Designing an antibody against troponin C

The target is troponin C from Lophotrochozoa.

Target sequence: MPVVISEKQFNDAHQAFKLHDKKDEGAVSNKELTNLFKSLALHVSDDKLQQWVDEMDEDATGVIRWEKFKILFERKVQEDEDERELRSAFRVLDKNNQGVIDVEDLRWILKSLGDDLNDDEIQDMINETDTDGSGTVDYEEFSALMLG

Starting antibody Fv, numbered sequentially along each chain: VH: DVQLQESGPSLVKPSQTLSLTCSVTGDSITRDDWSWIRKFPGNRLEYMGYVRYDGVTGYNPSLKSRISITRDTSKNQYYLDLNSVTTEDTATYYCANIIKGYWGQGTLVTVSA VL: DIVLTQSPATLSVTPGNSVSLSCRASQSVLKGLHWYQQKSHESPRLLIKYASTRESGIPSRFSGSGSGTDFTLSINSVETEDFGMYFCQQGLTRLGTFGGGTKLEIK

This is the structural model for those sequences.
Amino acid sequence: MPVVISEKQFNDAHQAFKLHDKKDEGAVSNKELTNLFKSLALHVSDDKLQQWVDEMDEDATGVIRWEKFKILFERKVQEDEDERELRSAFRVLDKNNQGVIDVEDLRWILKSLGDDLNDDEIQDMINETDTDGSGTVDYEEFSALMLG
Amino acid sequence: DVQLQESGPSLVKPSQTLSLTCSVTGDSITRDDWSWIRKFPGNRLEYMGYVRYDGVTGYNPSLKSRISITRDTSKNQYYLDLNSVTTEDTATYYCANIIKGYWGQGTLVTVSA
Amino acid sequence: DIVLTQSPATLSVTPGNSVSLSCRASQSVLKGLHWYQQKSHESPRLLIKYASTRESGIPSRFSGSGSGTDFTLSINSVETEDFGMYFCQQGLTRLGTFGGGTKLEIK
């Protein structure tokens, strides 16, 4: 479900953008983006940031304008909320605090949350995730499956 | 079309065991998960427990060791046993497949001396 | 355990008006929140599954929204046949839990 970003959050993000717009041209250099996100208390890994820059600055101008940064800001806020929700759900399912969940709990979640999935599709997804047949799934595997 | 039908006594004395049967038609109970749910006077619903497609069971902790769910795959039936009942166990009992939204008609069980 | 809190407990409405029913989970249930209607002397009837997907045969005046912990069932232009109990139920775990219910009654 899309996160609802308040007008205050957008205004705060826009003010931070303006502070990093050193030349007052409506654009922030790609080199400043890490600092811009940090000023909003948002962590973006170097690899992720490079992917976003490649996507948003196709012509390699070296800058990102507010309209493009707004998209990245919205995307980051959404990603953090999705991560928080998945971590919370994983914690509920990890009843022994072992850092893994039982494949049968994963099967239930796919049945109860995945309206478009039949039993064969669910089994295929489980097989692709539990390749060693351990009967358990860690958070990275769970997250990749739920976000895929 | 899947149908579920509860059967069993409508009156049980305190300290006895309440035993109910759910008869399932239109699908095999080995292909899905099946539940017991009850509705108290005052319209509160309580999820009691389930039997998984492979026969593994799970129970509501509030029922502690009083509850047992079993099945007979040759009859396509599953069962509820609730031990040591009190008047607080008076409720309408449903068998259900909650994922697919299939419910029995419900059976009122009154616990009374 | 996951607790579902439904509000209000009772909602009085004149037919034709619209209402919203709230369900709040103590922990995230992702989209694993379902809505049931139960009229007097009937079995529960599944209305909405996966927070927002209307079950087959359910009128379009019913809609669901929400994810994580806050969920809403909306009924646009309530009809006399809509009065009864409404329950939310979480399906993140096999031992699903129910909310306490909202009674929808005629004003």
């Amino acid at each position: 479900m899309p996160v609802v970003i308040s007008e205050k959050q957008f205004n705060d993000a826009h003010q931070a953008f303006k502070l990093h717009d050193k030349k007052d041209e409506g654009a922030v250099s790609n080199k400043e983006l890490t600092n811009l996100f940090k000023s909003l208390a948002l962590h973006v890994s170097d690899d992720k940031l490079q992917q976003w820059v490649d996507e948003m600055d196709e012509d390699a101008t070296g800058v990102i304008r507010w309209e493009k940064f707004k998209i990245l800001f919205e995307r980051k806020v959404q990603e953090d909320e999705d991560e928080r929700e998945l971590r919370s759900a994983f914690r509920v399912l990890d009843k022994n605090n072992q850092g893994v969940i039982d494949v049968e709990d994963l099967r239930w979640i796919l049945k109860s949350l995945g309206d478009d999935l039949n039993d064969d599709e669910i089994q295929d997804m489980i097989n692709e995730t539990d390749t060693d047949g351990s009967g358990t799934v860690d958070y990275e595997e769970f997250s990749a499956l739920m976000l895929g | 079309d899947v149908q579920l039908q509860e059967s069993g006594p409508s009156l049980v004395k305190p300290s006895q065991t309440l035993s109910l049967t759910c008869s399932v038609t239109g699908d095999s109970i080995t292909r899905d998960d099946w539940s017991w749910i009850r509705k108290f006077p005052g319209n509160r619903l309580e999820y009691m427990g389930y039997v998984r497609y492979d026969g593994v069971t799970g129970y509501n902790p509030s029922l502690k060791s009083r509850i047992s769910i079993t099945r007979d795959t040759s009859k396509n039936q599953y069962y509820l046993d609730l031990n040591s009942v009190t008047t607080e166990d008076t409720a309408t009992y449903y068998c259900a497949n909650i994922i697919k939204g299939y419910w029995g008609q419900g059976t009122l069980v009154t616990v009374s001396a | 355990d996951i607790v579902l809190t439904q509000s209000p407990a009772t909602l009085s409405v004149t037919p034709g008006n619209s209402v919203s029913l709230s369900c709040r989970a103590s922990q995230s249930v992702l989209k694993g929140l379902h809505w049931y209607q139960q009229k007097s002397h009937e079995s529960p009837r599944l209305l909405i599954k996966y927070a927002s997907t209307r079950e087959s045969g359910i009128p379009s005046r019913f809609s669901g929204s929400g994810s994580g912990t806050d969920f809403t069932l909306s009924i646009n232009s309530v009809e006399t046949e809509d009065f009864g109990m409404y329950f939310c139920q979480q399906g993140l775990t096999r031992l699903g839990t129910f909310g306490g219910g909202t009674k929808l009654e005629i004003k």

All structures and binding outcomes here come from computation, and none has been measured.

Problem 1. Does light-chain T to L at position 93, in CDR-L3, gain or lose predicted affinity relative to the starting design?

Solution. It loses a great deal. The threonine's backbone hydrogen-bonds to target W108, while the variant cannot be placed reliably on the target. Leucine offers the same backbone groups, so this spot may need a polar side chain.

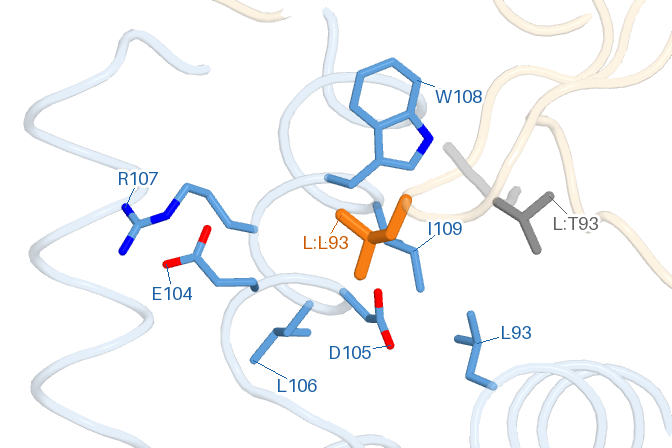
Light-chain T to L at position 93, overlaid on the earlier pose near target W108 and I109, with the old side chain gray, the new one orange and target residues blue. Only one of the repeated predictions is pictured each time, with dashes for its possible hydrogen bonds; some don't hold up in repeat predictions, and the text doesn't count them.

Problem 2. Judge heavy-chain Y to L at position 53 together with light-chain L to F at position 92: does predicted binding drop?

Solution. Yes, it drops, and the start remains the current lead. Heavy-chain Y53, in CDR-H2, hydrogen-bonds to target E104 and rests against R107; leucine has no hydroxyl and makes no lasting contact. Light-chain F92 keeps the leucine's contacts with target A89, V92, L93 and I109. The lost tyrosine is the likelier cause, though neither mutation is tested alone.

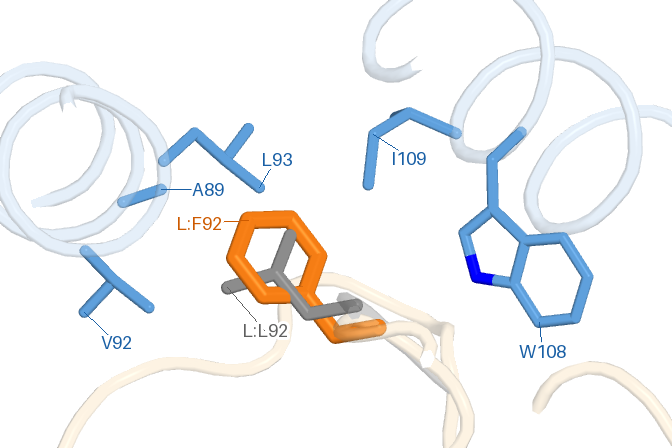
Light-chain L to F at position 92, with target A89, V92, L93 and I109.

Problem 3. With heavy-chain I to F at position 99 and light-chain T to E at position 93, would the modelled grip loosen?

Solution. No, it stays about the same, and neither mutation is kept. Heavy-chain F99, in CDR-H3, stays on target W108 but trades S112 for K111. Light-chain E93 keeps the backbone bond to W108 and adds a salt bridge to target K95. Heavy-chain D33 and I98 slip off W108, so gains and losses may cancel.

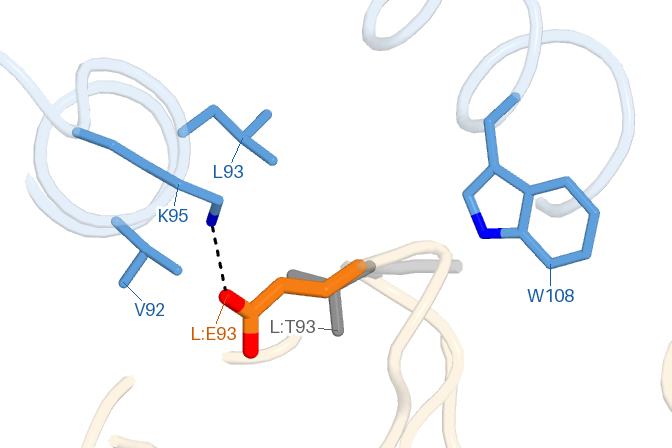
Light-chain T to E at position 93, with target V92, K95 and W108.

Problem 4. Would heavy-chain I to P at position 99 be a predicted gain or loss for binding?

Solution. Neither, so the current lead stands. Proline still touches target W108 but misses S112, while heavy-chain D33 gains a salt bridge to target K111. The position seems to tolerate different nonpolar shapes.

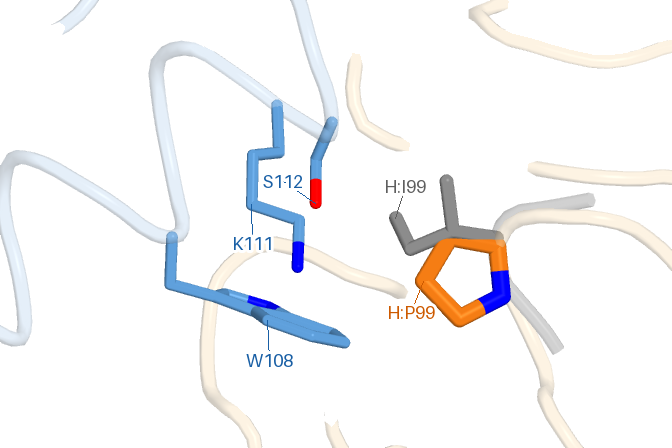
Heavy-chain I to P at position 99, with target W108, K111 and S112.

Problem 5. Do heavy-chain I to Y at position 98 and light-chain L to I at position 92 leave predicted binding better or worse?

Solution. Worse, and both are dropped. Heavy-chain Y98 lies against target W108, as the isoleucine does. Light-chain I92 retains target I109 but loses A89, V92 and L93. Branching nearer the backbone may fit this hydrophobic patch poorly, although this round cannot separate the mutations.

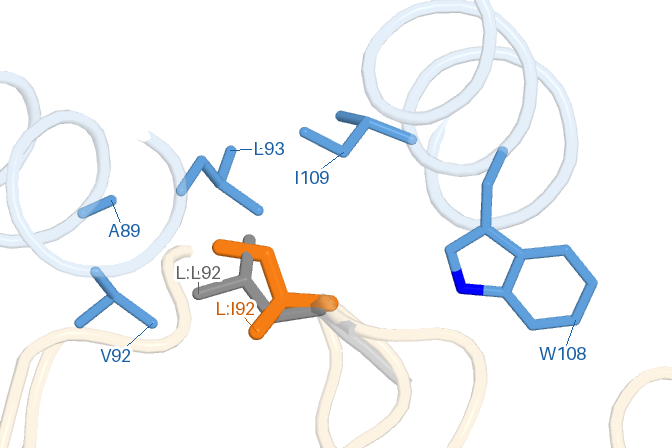
Light-chain L to I at position 92, with target A89, V92, L93 and I109.

Problem 6. Is heavy-chain R to Y at position 52 expected to engage the target more strongly?

Solution. No, far less strongly, and it is discarded. The CDR-H2 arginine lies against target E104, whereas the variant has no dependable modelled arrangement. A flexible, positive side chain probably suits this acidic neighbour better than a rigid ring.

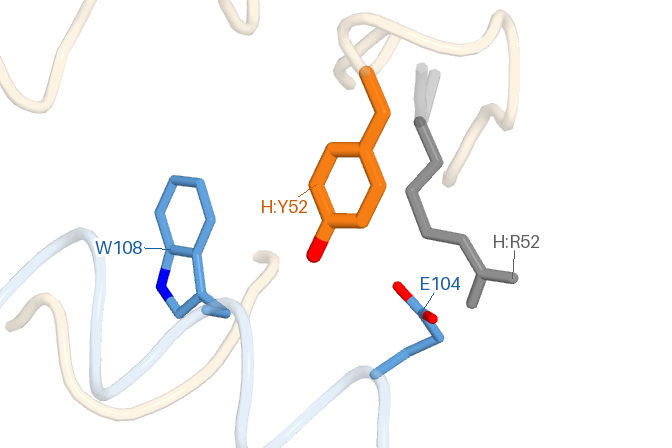
Heavy-chain R to Y at position 52, with target E104 and W108.

Problem 7. Does heavy-chain L in place of I at position 98 gain or lose predicted affinity?

Solution. Neither, and the current lead is unchanged. The isoleucine's contact with target W108 disappears, and light-chain S28 picks up a backbone hydrogen bond to target S88. The lost contact may be worth little.

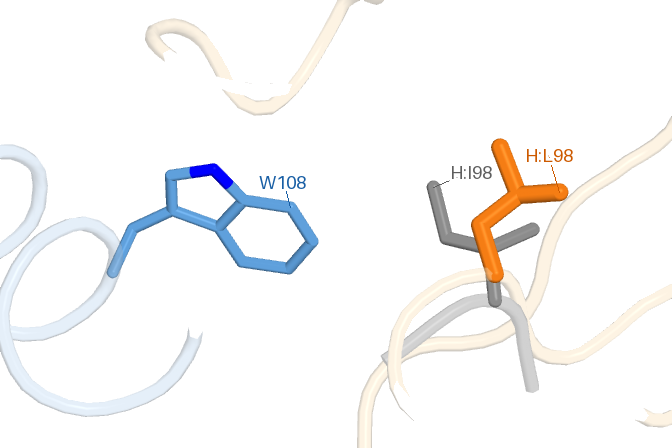
Heavy-chain I to L at position 98, with target W108.

Problem 8. Judge heavy-chain I to M at position 98: does computed binding drop?

Solution. No, it holds steady, and the mutation is not adopted in this round. Methionine also fails to stay against target W108, again suggesting that this position contributes little.

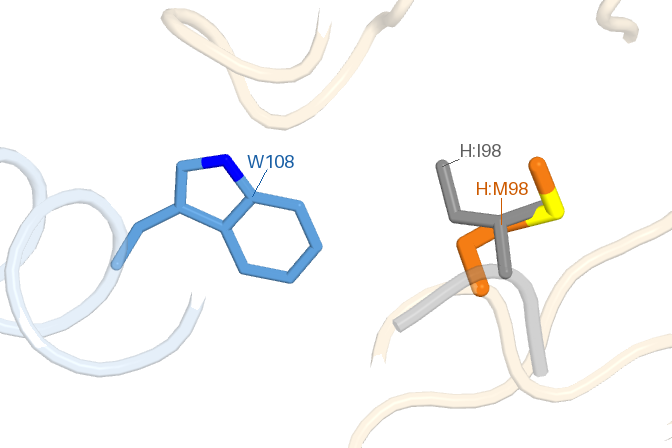
Heavy-chain I to M at position 98, with target W108.

Problem 9. Would light-chain L to F at position 30 plus light-chain T to E at position 93 loosen the predicted grip?

Solution. No, it tightens, and this pair becomes the current lead. In CDR-L1, L30 touches target E85, L86, A89 and L113. The larger ring keeps E85 and L86 and exchanges the others for D82 and M146. Light-chain E93 again pairs with target K95, and light-chain S28 now hydrogen-bonds to the backbone of target E85. Both aromatic packing and charge pairing could help, and neither mutation is isolated.

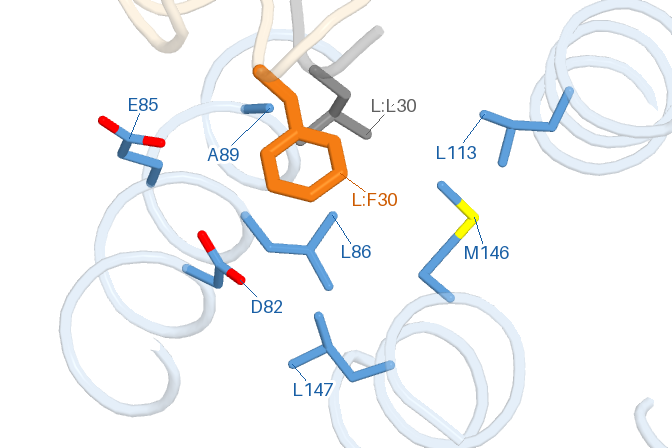
Light-chain L to F at position 30, with target D82, E85, L86 and M146.

Problem 10. Would light-chain L to I at position 92, by itself, be a predicted gain or loss against the current lead?

Solution. A loss, so leucine stays. Isoleucine holds target L93 and I109 but lets go of A89 and V92. The two side chains are isomers, so shape evidently matters here, and this mutation may also explain round 5.

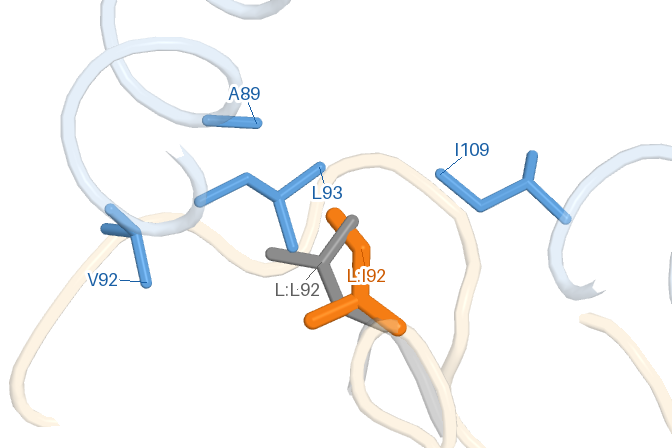
Light-chain L to I at position 92, with target A89, V92, L93 and I109.

Problem 11. Do heavy-chain I to M at position 98 and light-chain G to L at position 32 make modelled binding better or worse?

Solution. Better, and both enter the current lead. Neither old residue makes a stable target contact at this stage. Light-chain L32, in CDR-L1, now reaches target I109, plausibly filling space that glycine leaves empty. Heavy-chain M98 only grazes target W108 and is neutral on the earlier design in round 8, so the leucine is the likelier contributor.

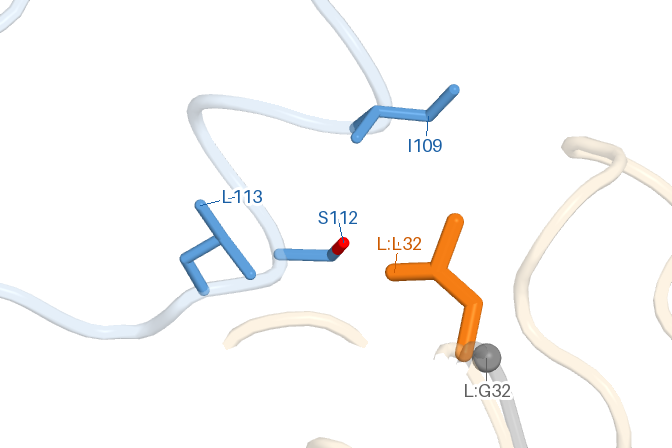
Light-chain G to L at position 32, with target I109, S112 and L113.

Problem 12. Will light-chain H to N at position 34 give stronger predicted engagement?

Solution. Yes, stronger, and it joins the current lead. Neither side chain at this CDR-L1 position stays in touch with the target. Light-chain G68, in the framework, gains a backbone hydrogen bond to target E85. The effect may be indirect; the contacts do not establish its cause.

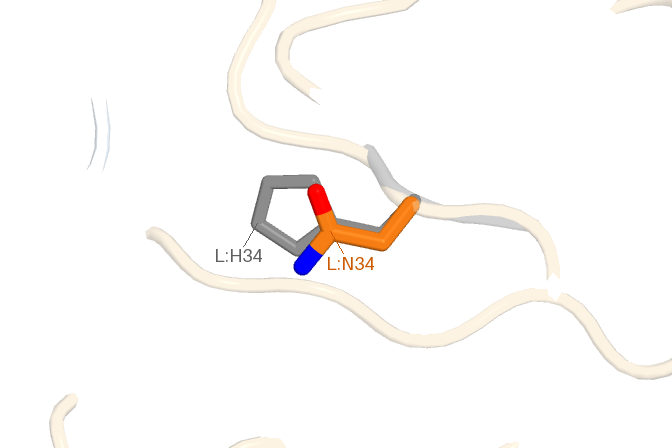
Light-chain H to N at position 34, with no target residue near enough to draw.

Problem 13. Does light-chain F to P at position 30 gain or lose predicted affinity?

Solution. It loses heavily, so phenylalanine stays. In the current lead the ring spans target D82, E85, L86, M146 and L147; proline reaches only E85 and A89. Light-chain S28 also loses its hydrogen bond, and light-chain K31 its salt bridge to target D82. Proline is probably too small and may distort the loop.

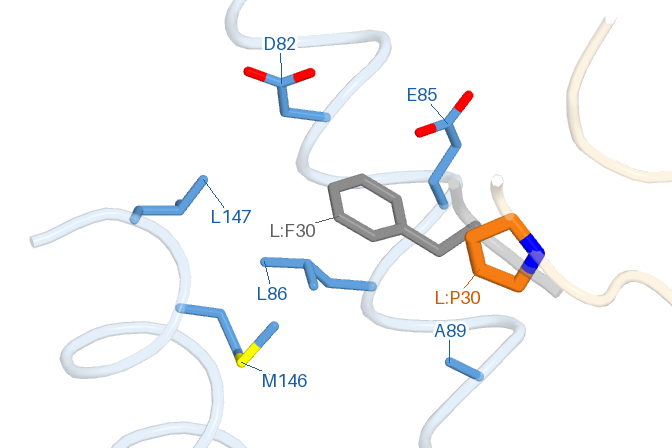
Light-chain F to P at position 30, with target E85, L86, A89, M146 and L147.

Problem 14. Judge heavy-chain D to I at position 33 with light-chain S to E at position 28: does predicted binding drop?

Solution. Yes, sharply, and both are rejected. Heavy-chain D33, in CDR-H1, sits against target W108, while light-chain S28 bonds to the backbone of target E85 and touches S88. The variant yields no trustworthy placement. A glutamate beside E85 could be repelled, but either mutation could be responsible.

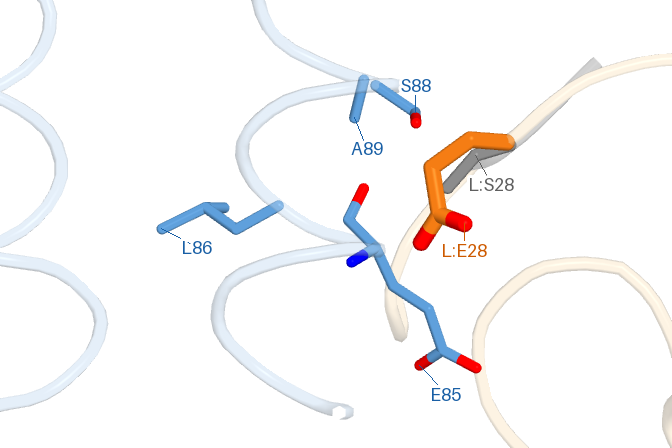
Light-chain S to E at position 28, overlaid on the earlier pose near target E85 and S88.

The best design overall comes from round 12 and is predicted to bind far better than the start. It carries light-chain F30, L32, N34 and E93, and heavy-chain M98.

Final sequence: VH: DVQLQESGPSLVKPSQTLSLTCSVTGDSITRDDWSWIRKFPGNRLEYMGYVRYDGVTGYNPSLKSRISITRDTSKNQYYLDLNSVTTEDTATYYCANMIKGYWGQGTLVTVSA VL: DIVLTQSPATLSVTPGNSVSLSCRASQSVFKLLNWYQQKSHESPRLLIKYASTRESGIPSRFSGSGSGTDFTLSINSVETEDFGMYFCQQGLERLGTFGGGTKLEIK

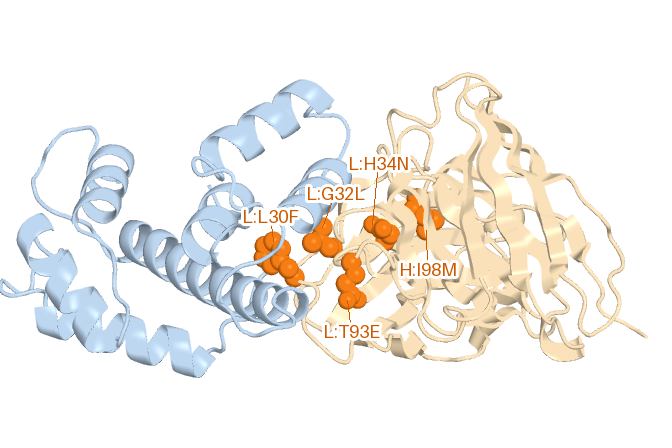
The final complex, with the target pale blue, the binder pale orange and side chains that differ from the start as orange spheres.

The predictions favor well-fitted hydrophobic side chains on the light chain: an aromatic ring at 30 against target L86, M146 and L147, leucine at 32 against I109, and leucine at 92 against A89, V92 and L93. Target W108 is shared between CDR-L3 backbone bonds and heavy-chain packing, where positions 98 and 99 tolerate some variation.

Around these, the predictions favor complementary polar groups: light-chain E93 for target K95, light-chain K31 for D82, light-chain S28 for E85, heavy-chain D32 for K111, and heavy-chain R52 and Y53 with light-chain R94 for E104. They also prefer asparagine to histidine at light-chain 34. They argue against light-chain P30, I92 and L93 and heavy-chain Y52, and against the paired mutations of rounds 2 and 14.